The starting design is a 78-residue minibinder that rests its strands, two helices and a loop against the sigma subunit of an AP complex.

Target sequence: MIKEILIFNNHGKPRLSKFYQPYSEDTQQEIIRETFHLVSKRDENVCNFLEGGLLIGGFDNKLIYRHYTTLYFVFCVDSSESELGILDLIQVFVETLDKCFENVCELDLIFHVDKVHSILAEIVMGGMVLETNMNEIVTQIDAQNKLEKSEV

Starting binder: GSRRLLRVRRVPNPDLPPGDMEFLFVILVDGVEEEIPVTLYGSGEVEYPPYAFVLFDVEPSDEDLVAAYFKKQIRRLL

The two are predicted to dock like this:
Amino acid sequence: MIKEILIFNNHGKPRLSKFYQPYSEDTQQEIIRETFHLVSKRDENVCNFLEGGLLIGGFDNKLIYRHYTTLYFVFCVDSSESELGILDLIQVFVETLDKCFENVCELDLIFHVDKVHSILAEIVMGGMVLETNMNEIVTQIDAQNKLEKSEV
Amino acid sequence: GSRRLLRVRRVPNPDLPPGDMEFLFVILVDGVEEEIPVTLYGSGEVEYPPYAFVLFDVEPSDEDLVAAYFKKQIRRLL
Repeated sequence: MIKEILIFNNHGKPRLSKFYQPYSEDTQQEIIRETFHLVSKRDENVCNFLEGGLLIGGFDNKLIYRHYTTLYFVFCVDSSESELGILDLIQVFVETLDKCFENVCELDLIFHVDKVHSILAEIVMGGMVLETNMNEIVTQIDAQNKLEKSEV
Repeated sequence: GSRRLLRVRRVPNPDLPPGDMEFLFVILVDGVEEEIPVTLYGSGEVEYPPYAFVLFDVEPSDEDLVAAYFKKQIRRLL
């Protein structure tokens, strides 16, 4: 199960936060702060995931992340999720954003956060992975856009 | 808070040298419309007021990021 998905800039400002568990606002802010602290300390030549008993939402949770120049994409998952599978999922999510925003940047996330959540919803629902194929994800995004326009 | 790009339009400015263009970006910041005048020079450089960094919730060190975003939106308009 995916517990939360977070996007940070290089200064630790959150640009997206999605929680799939019912945390209090104070707990969410603590998770956000601790997550950036942990991922930002790592050398970029080191492995792009953390394993171990973290204070973030449970002892068996893992932080799996990728750093793309100015943005950290971080997935917190339980032991049921494959680390390599989640790394691939992060890449699919970023490539989908890049296609939708024509070379995605931090400001696209700031000014179009509702669209980012809509794109994420085609990939992950309730902490469960729905789709991992980018062509299918783009097809679902296009189909949802057409359905919304044709709704009576 | 919440931020959204509402519109981008070219602004006639008879005082501009030939080759330079002026645009107006209108953004929504926490329910308030804010205007950012952006000059695109013939060189390809953009100029914008420093208060854009506050409205965008980014740092002044992010000037290249902001410039690239403005250029991308202007290109889509033209």

Binder residues Arg3, Ile27, Phe56, Leu65 and Tyr69 gather around a hydrophobic patch formed by the target's Leu107, Ile110 and Phe111. On the binder's loop, Asp57 forms salt bridges with target Lys13 and Arg15, and Glu59 also pairs with Lys13. Binder Lys72 pairs with target Asp108 and hydrogen-bonds to nearby backbone.

Every structure and outcome here is computed, and none is measured. Substitutions are always in the binder, and each round is compared with the reference, the best design so far.

## Round 1: G1R and Y69F

Is this variant predicted to bind more strongly or more weakly? Neither: it is about equivalent, and the reference stays. Position 1 makes no steady contact before or after. Without its hydroxyl, residue 69 on the second helix loses target Asp108 but keeps Leu107 and Phe111, suggesting that the ring does most of the work here.

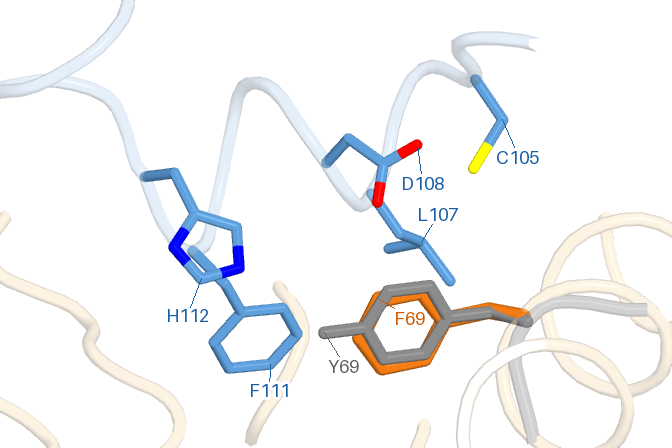
Y69F beside target Leu107, Asp108 and Phe111, with the old side chain gray, the new one orange and target residues blue. Here and below, any dashes link polar atoms that lie close in one sampled model; the discussion ignores those that don't recur across predictions.

## Round 2: L65Y and R76K

What effect do these have on predicted affinity? It decreases. Leu65, on the second helix, lies against target Cys105, Glu106 and Leu107, whereas tyrosine meets only Thr70 and may be too bulky. Position 76 also loses a faint contact with target Phe101.

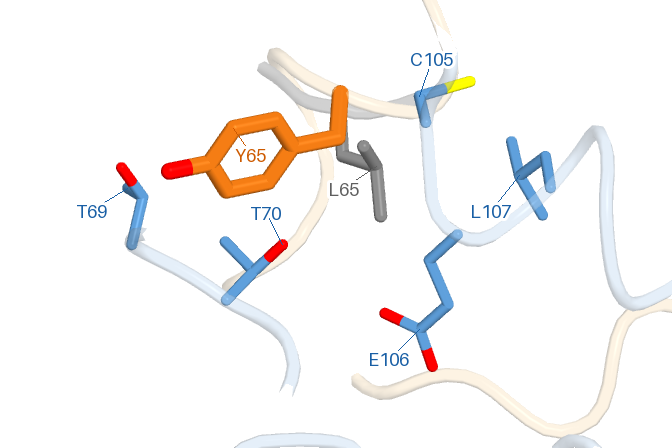
L65Y with target Thr70, Cys105, Glu106 and Leu107.

## Round 3: R4Q and F56Y

How does predicted affinity change? It falls. Position 4 only grazes target Phe111 either way, and Tyr56, on the first helix, keeps phenylalanine's contacts with target Leu107 and Phe111. A hydroxyl may be unwelcome on this greasy surface, though the contacts give no clear explanation.

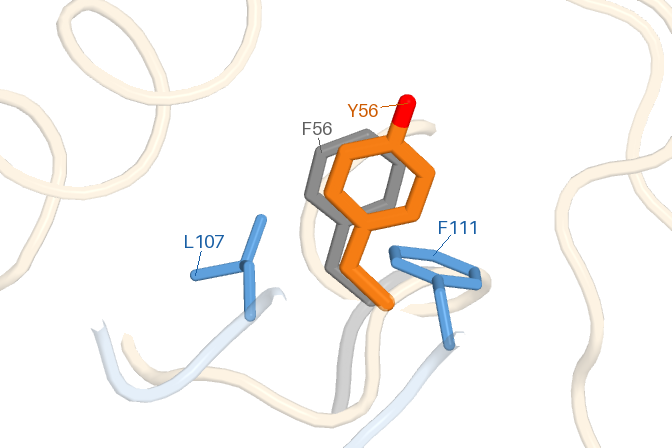
F56Y against target Leu107 and Phe111.

## Round 4: I27F and V58N

Do these reduce predicted affinity? Yes, sharply, and no reliable binding arrangement emerges. In the reference, Ile27 on the second strand touches target Phe111, while the loop's Val58 brushes Leu107 and Ile110. A larger ring could crowd the patch, or a polar amide could suit it poorly.

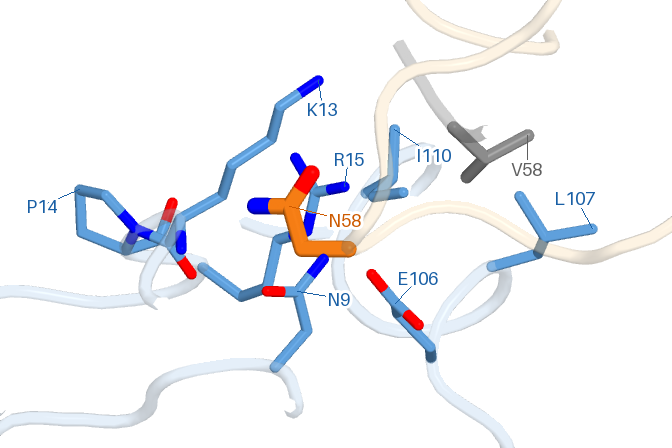
V58N laid onto the earlier design's pose, near target Arg15, Glu106, Leu107 and Ile110.

## Round 5: R7K and V58M

Does predicted binding go down? No, it goes up, and this variant becomes the reference. Position 7 has no steady contact with either side chain. Where valine only brushed the target, Met58 settles against Glu106, Leu107 and Ile110. Its longer, flexible hydrophobic chain plausibly fills a gap, although it is not tested alone.

Meanwhile, binder Asp62 gains a hydrogen bond to target His11, and binder Leu65 trades target Leu107 for Thr70. Leaving Leu107 therefore seems insufficient to explain round 2.

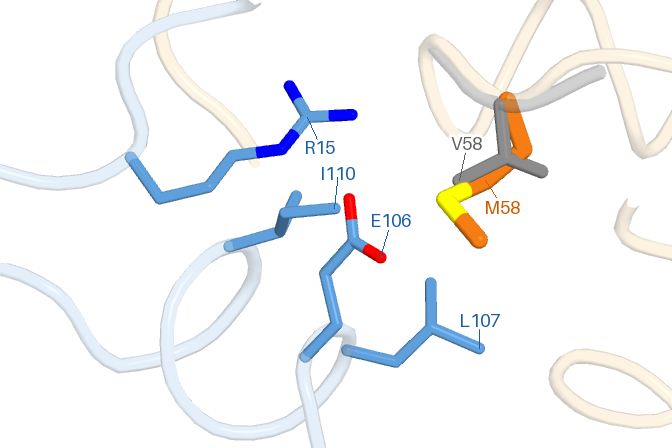
V58M with target Arg15, Glu106, Leu107 and Ile110.

## Round 6: R3K and Q73S

Is this a stronger or weaker predicted binder? Far weaker, with no dependable placement on the target. Arg3, on the first strand, lies against target Ile110 and Phe111, while Gln73 on the second helix only skims Asp108. Lysine keeps the charge but lacks arginine's flat guanidinium group, which may matter for packing.

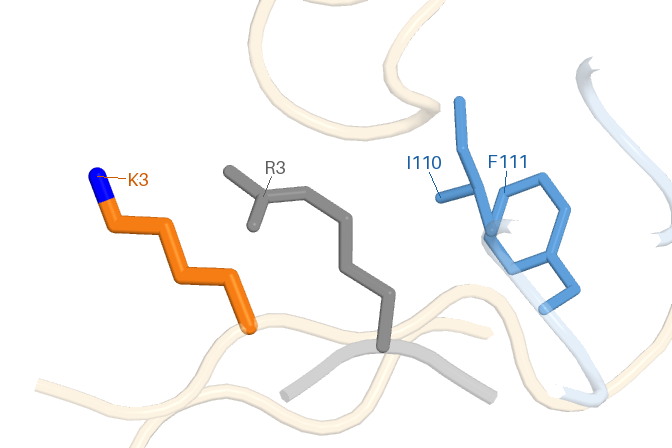
R3K laid onto the earlier design's pose, beside target Ile110 and Phe111.

## Round 7: R3K and Y69V

Which describes this variant better, tighter or looser predicted binding? Much looser, again without a trustworthy complex. Valine is probably too short to cover target Cys105, Leu107 and Phe111 as Tyr69 does. But R3K appears in the previous round too, and could account for the loss itself.

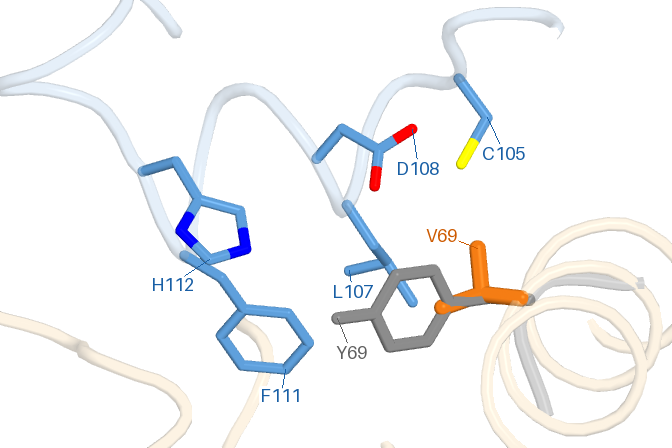
Y69V with target Cys105, Leu107 and Phe111.

## Round 8: A52V and E59D

What is the effect on predicted affinity? It increases, and both substitutions join the reference. Position 52, on the first helix, makes no steady target contact as alanine or valine. The shorter Asp59 keeps touching target His11 but gives up the salt bridge to Lys13, and binder Asp62 now sits near the like-charged target Glu106. These contacts do not explain the gain; a better-settled loop or helix is one possibility.

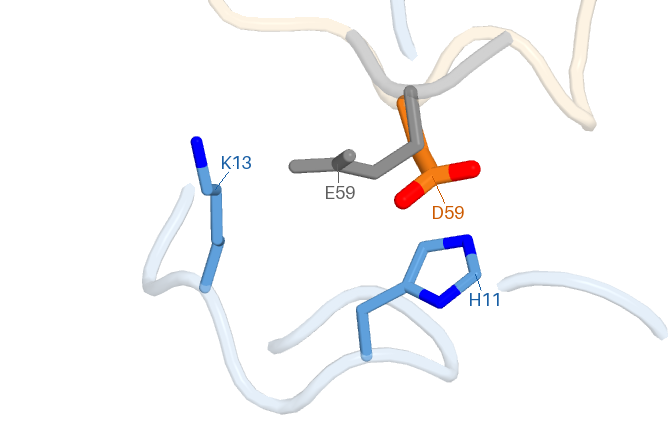
E59D beside target His11 and Lys13.

## Round 9: F56L and R75W

Which way does predicted affinity move? It falls steeply. Leu56 still reaches target Leu107 and Phe111, but offers less surface than an aromatic ring. On the second helix, Trp75 gives up arginine's salt bridge with target Glu102 and finds no steady replacement. Either change could be costly.

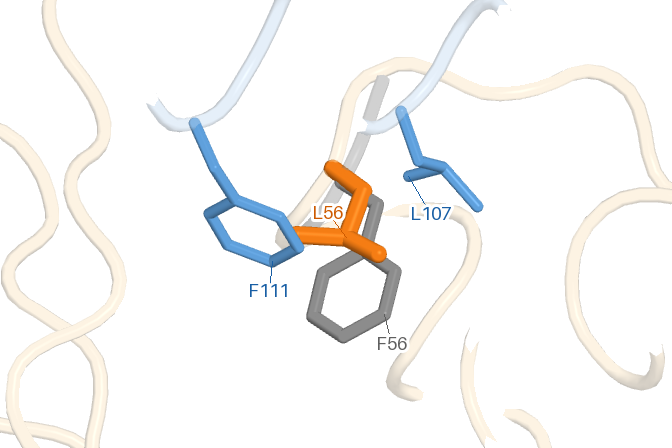
F56L against target Leu107 and Phe111.

## Round 10: V26I and D62E

Do these lower predicted affinity? Yes. Position 26, on the second strand, has no steady contact either way. Lengthening the loop's Asp62 to glutamate removes its hydrogen bond to target His11 while leaving a negative charge near Glu106. That probably keeps a repulsion without its compensation.

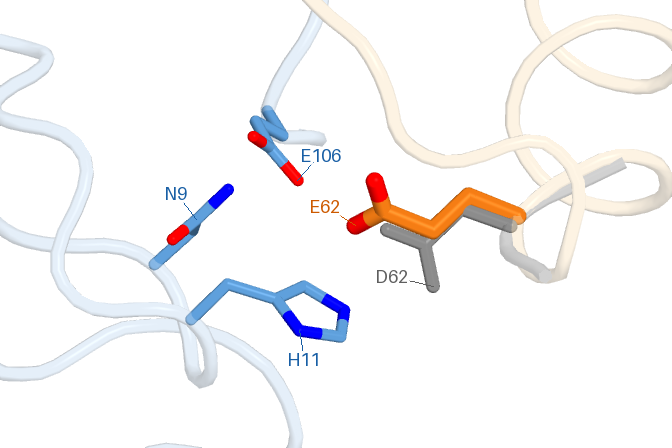
D62E with target Asn9, His11 and Glu106.

## Round 11: Y41K and D62E

Does predicted binding drop? It does. Position 41, on the third strand, makes no steady contact before or after. Glu62 again misses target His11, and binder Met58 loses target Glu106. Similar results with different partner substitutions point toward D62E as the cause.

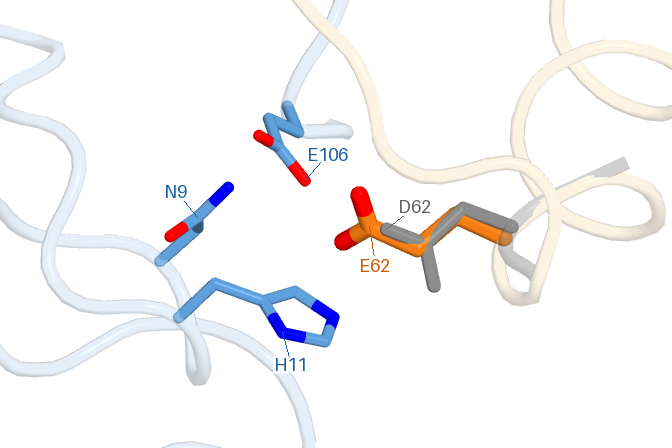
D62E near target His11 and Glu106.

## Round 12: F56Q and K72R

Is the modelled binding stronger or weaker? Much weaker. Gln56 still touches target Leu107 and Phe111, but puts a polar amide against hydrophobic side chains, a likely mismatch. Arg72, on the second helix, retains the salt bridge to target Asp108 and the hydrogen bond to Asn103's backbone, but loses the one to Phe101. A new salt bridge from binder Arg4 to target Asp114 does not make up the difference.

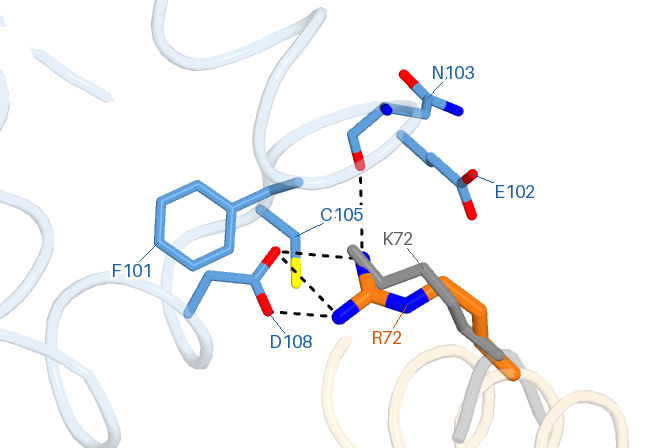
K72R with target Phe101, Asn103 and Asp108.

## Round 13: R3Y and D57E

Would this variant be expected to bind better or worse? Far worse. Tyr3 preserves the contacts with target Ile110 and Phe111. Glu57 keeps the salt bridge to target Lys13 and adds a backbone hydrogen bond with Asn9, but loses the salt bridge to Arg15. Binder Met58, Asp62 and Leu65 also lose target Ile110, His11 and Thr70, respectively, so the longer acid may be displacing the loop.

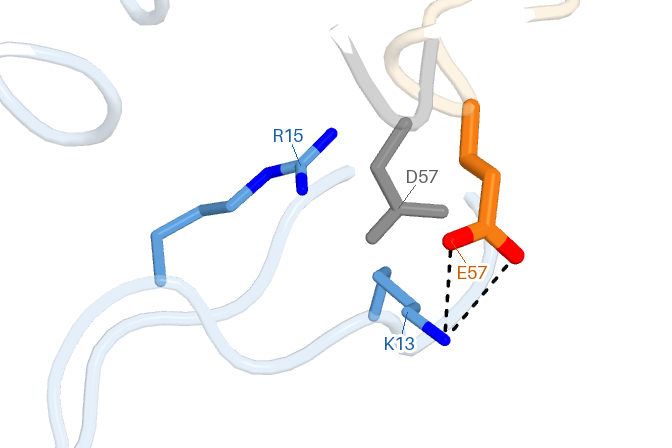
D57E beside target Lys13 and Arg15.

## Round 14: D59N and Y69L

How do these affect predicted affinity? It decreases greatly, leaving no credible bound structure. Asn59 removes a charge beside target His11. Leu69 removes a tyrosine that, in this reference, touches target Cys105, Leu107, Asp108 and Phe111 and hydrogen-bonds to His112. As with valine, losing the ring is a plausible but unisolated cause.

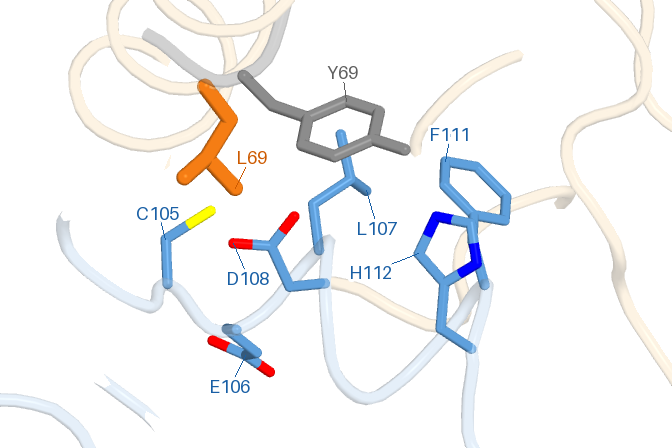
Y69L with target Cys105, Leu107, Asp108, Phe111 and His112.

## Round 15: D57E and Q73Y

What happens to predicted affinity? It falls a long way, and the binder's position becomes uncertain. Tyr73 adds bulk where glutamine scarcely meets target Asp108. D57E recurs from round 13, supporting the idea that aspartate's length suits target Lys13 and Arg15.

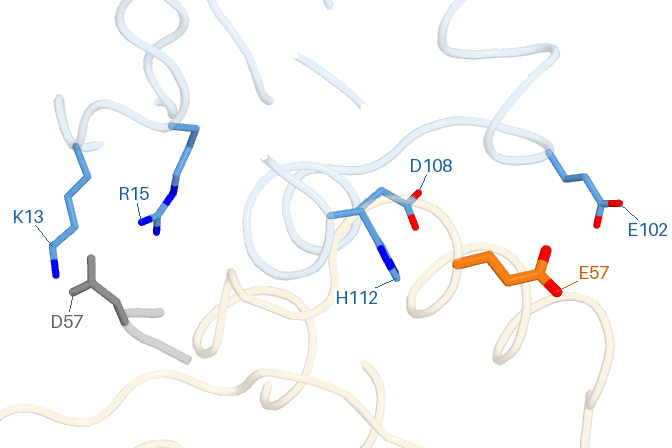
D57E laid onto the earlier design's pose, near target Lys13 and Arg15.

## Round 16: D57N and Y69F

Do these weaken predicted binding? Yes, greatly. Neutral Asn57 keeps its backbone hydrogen bond with target Arg15 but loses the salt bridges to both Lys13 and Arg15. Phe69 keeps its hydrophobic contacts but loses target Asp108 and His112. Since Y69F was tolerated in round 1, the missing charge is the likelier cause, though the tyrosine has since gained contacts.

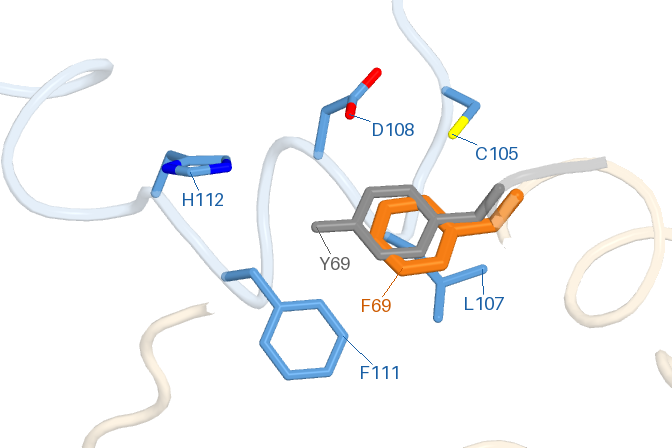
Y69F with target Leu107, Asp108, Phe111 and His112.

## Round 17: R4Y and L5P

Does modelled binding decline? Yes. Tyr4 grazes target Phe111 much as arginine did. Leu5 touches target Phe111 and His112, while proline keeps only His112. Proline also lacks a backbone NH and may distort the first strand.

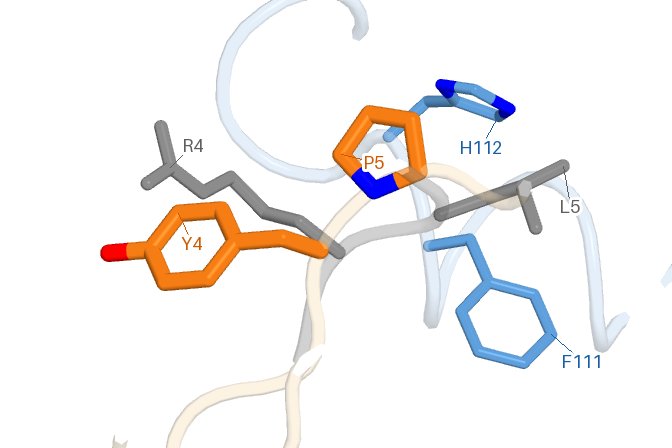
R4Y and L5P beside target Phe111 and His112.

## What this target wants

The best design is the round 8 variant, carrying R7K, A52V, V58M and E59D. It is predicted to bind far better than the start, with a confidently modelled interface.

Final binder: GSRRLLKVRRVPNPDLPPGDMEFLFVILVDGVEEEIPVTLYGSGEVEYPPYVFVLFDMDPSDEDLVAAYFKKQIRRLL

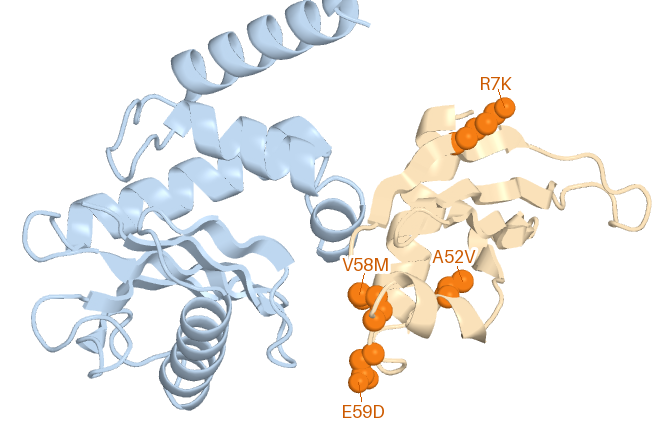
The final complex, with the target pale blue, the binder pale orange and side chains that differ from the start as orange spheres.

Because substitutions come in pairs, individual preferences remain inferences. The predictions favor covering target Leu107, Ile110 and Phe111 with the binder's Phe56, the long hydrophobic Met58 and an aromatic ring at 69, supported by Arg3, Leu5 and Ile27.

Around that patch, they favor short acids on the binder's loop: Asp57 for target Lys13 and Arg15, and Asp59 and Asp62 beside His11. On the second helix, they favor keeping Leu65, with Lys72 and Arg75 facing target Asp108 and Glu102.

They argue against polar or smaller residues at binder position 56, losing the ring at 69, replacing Arg3, adding bulk at 27 or 65, and proline at 5. Even conservative swaps deserve caution, since every variant that lengthens Asp57 or Asp62, or neutralizes Asp57 or Asp59, is predicted to bind less well.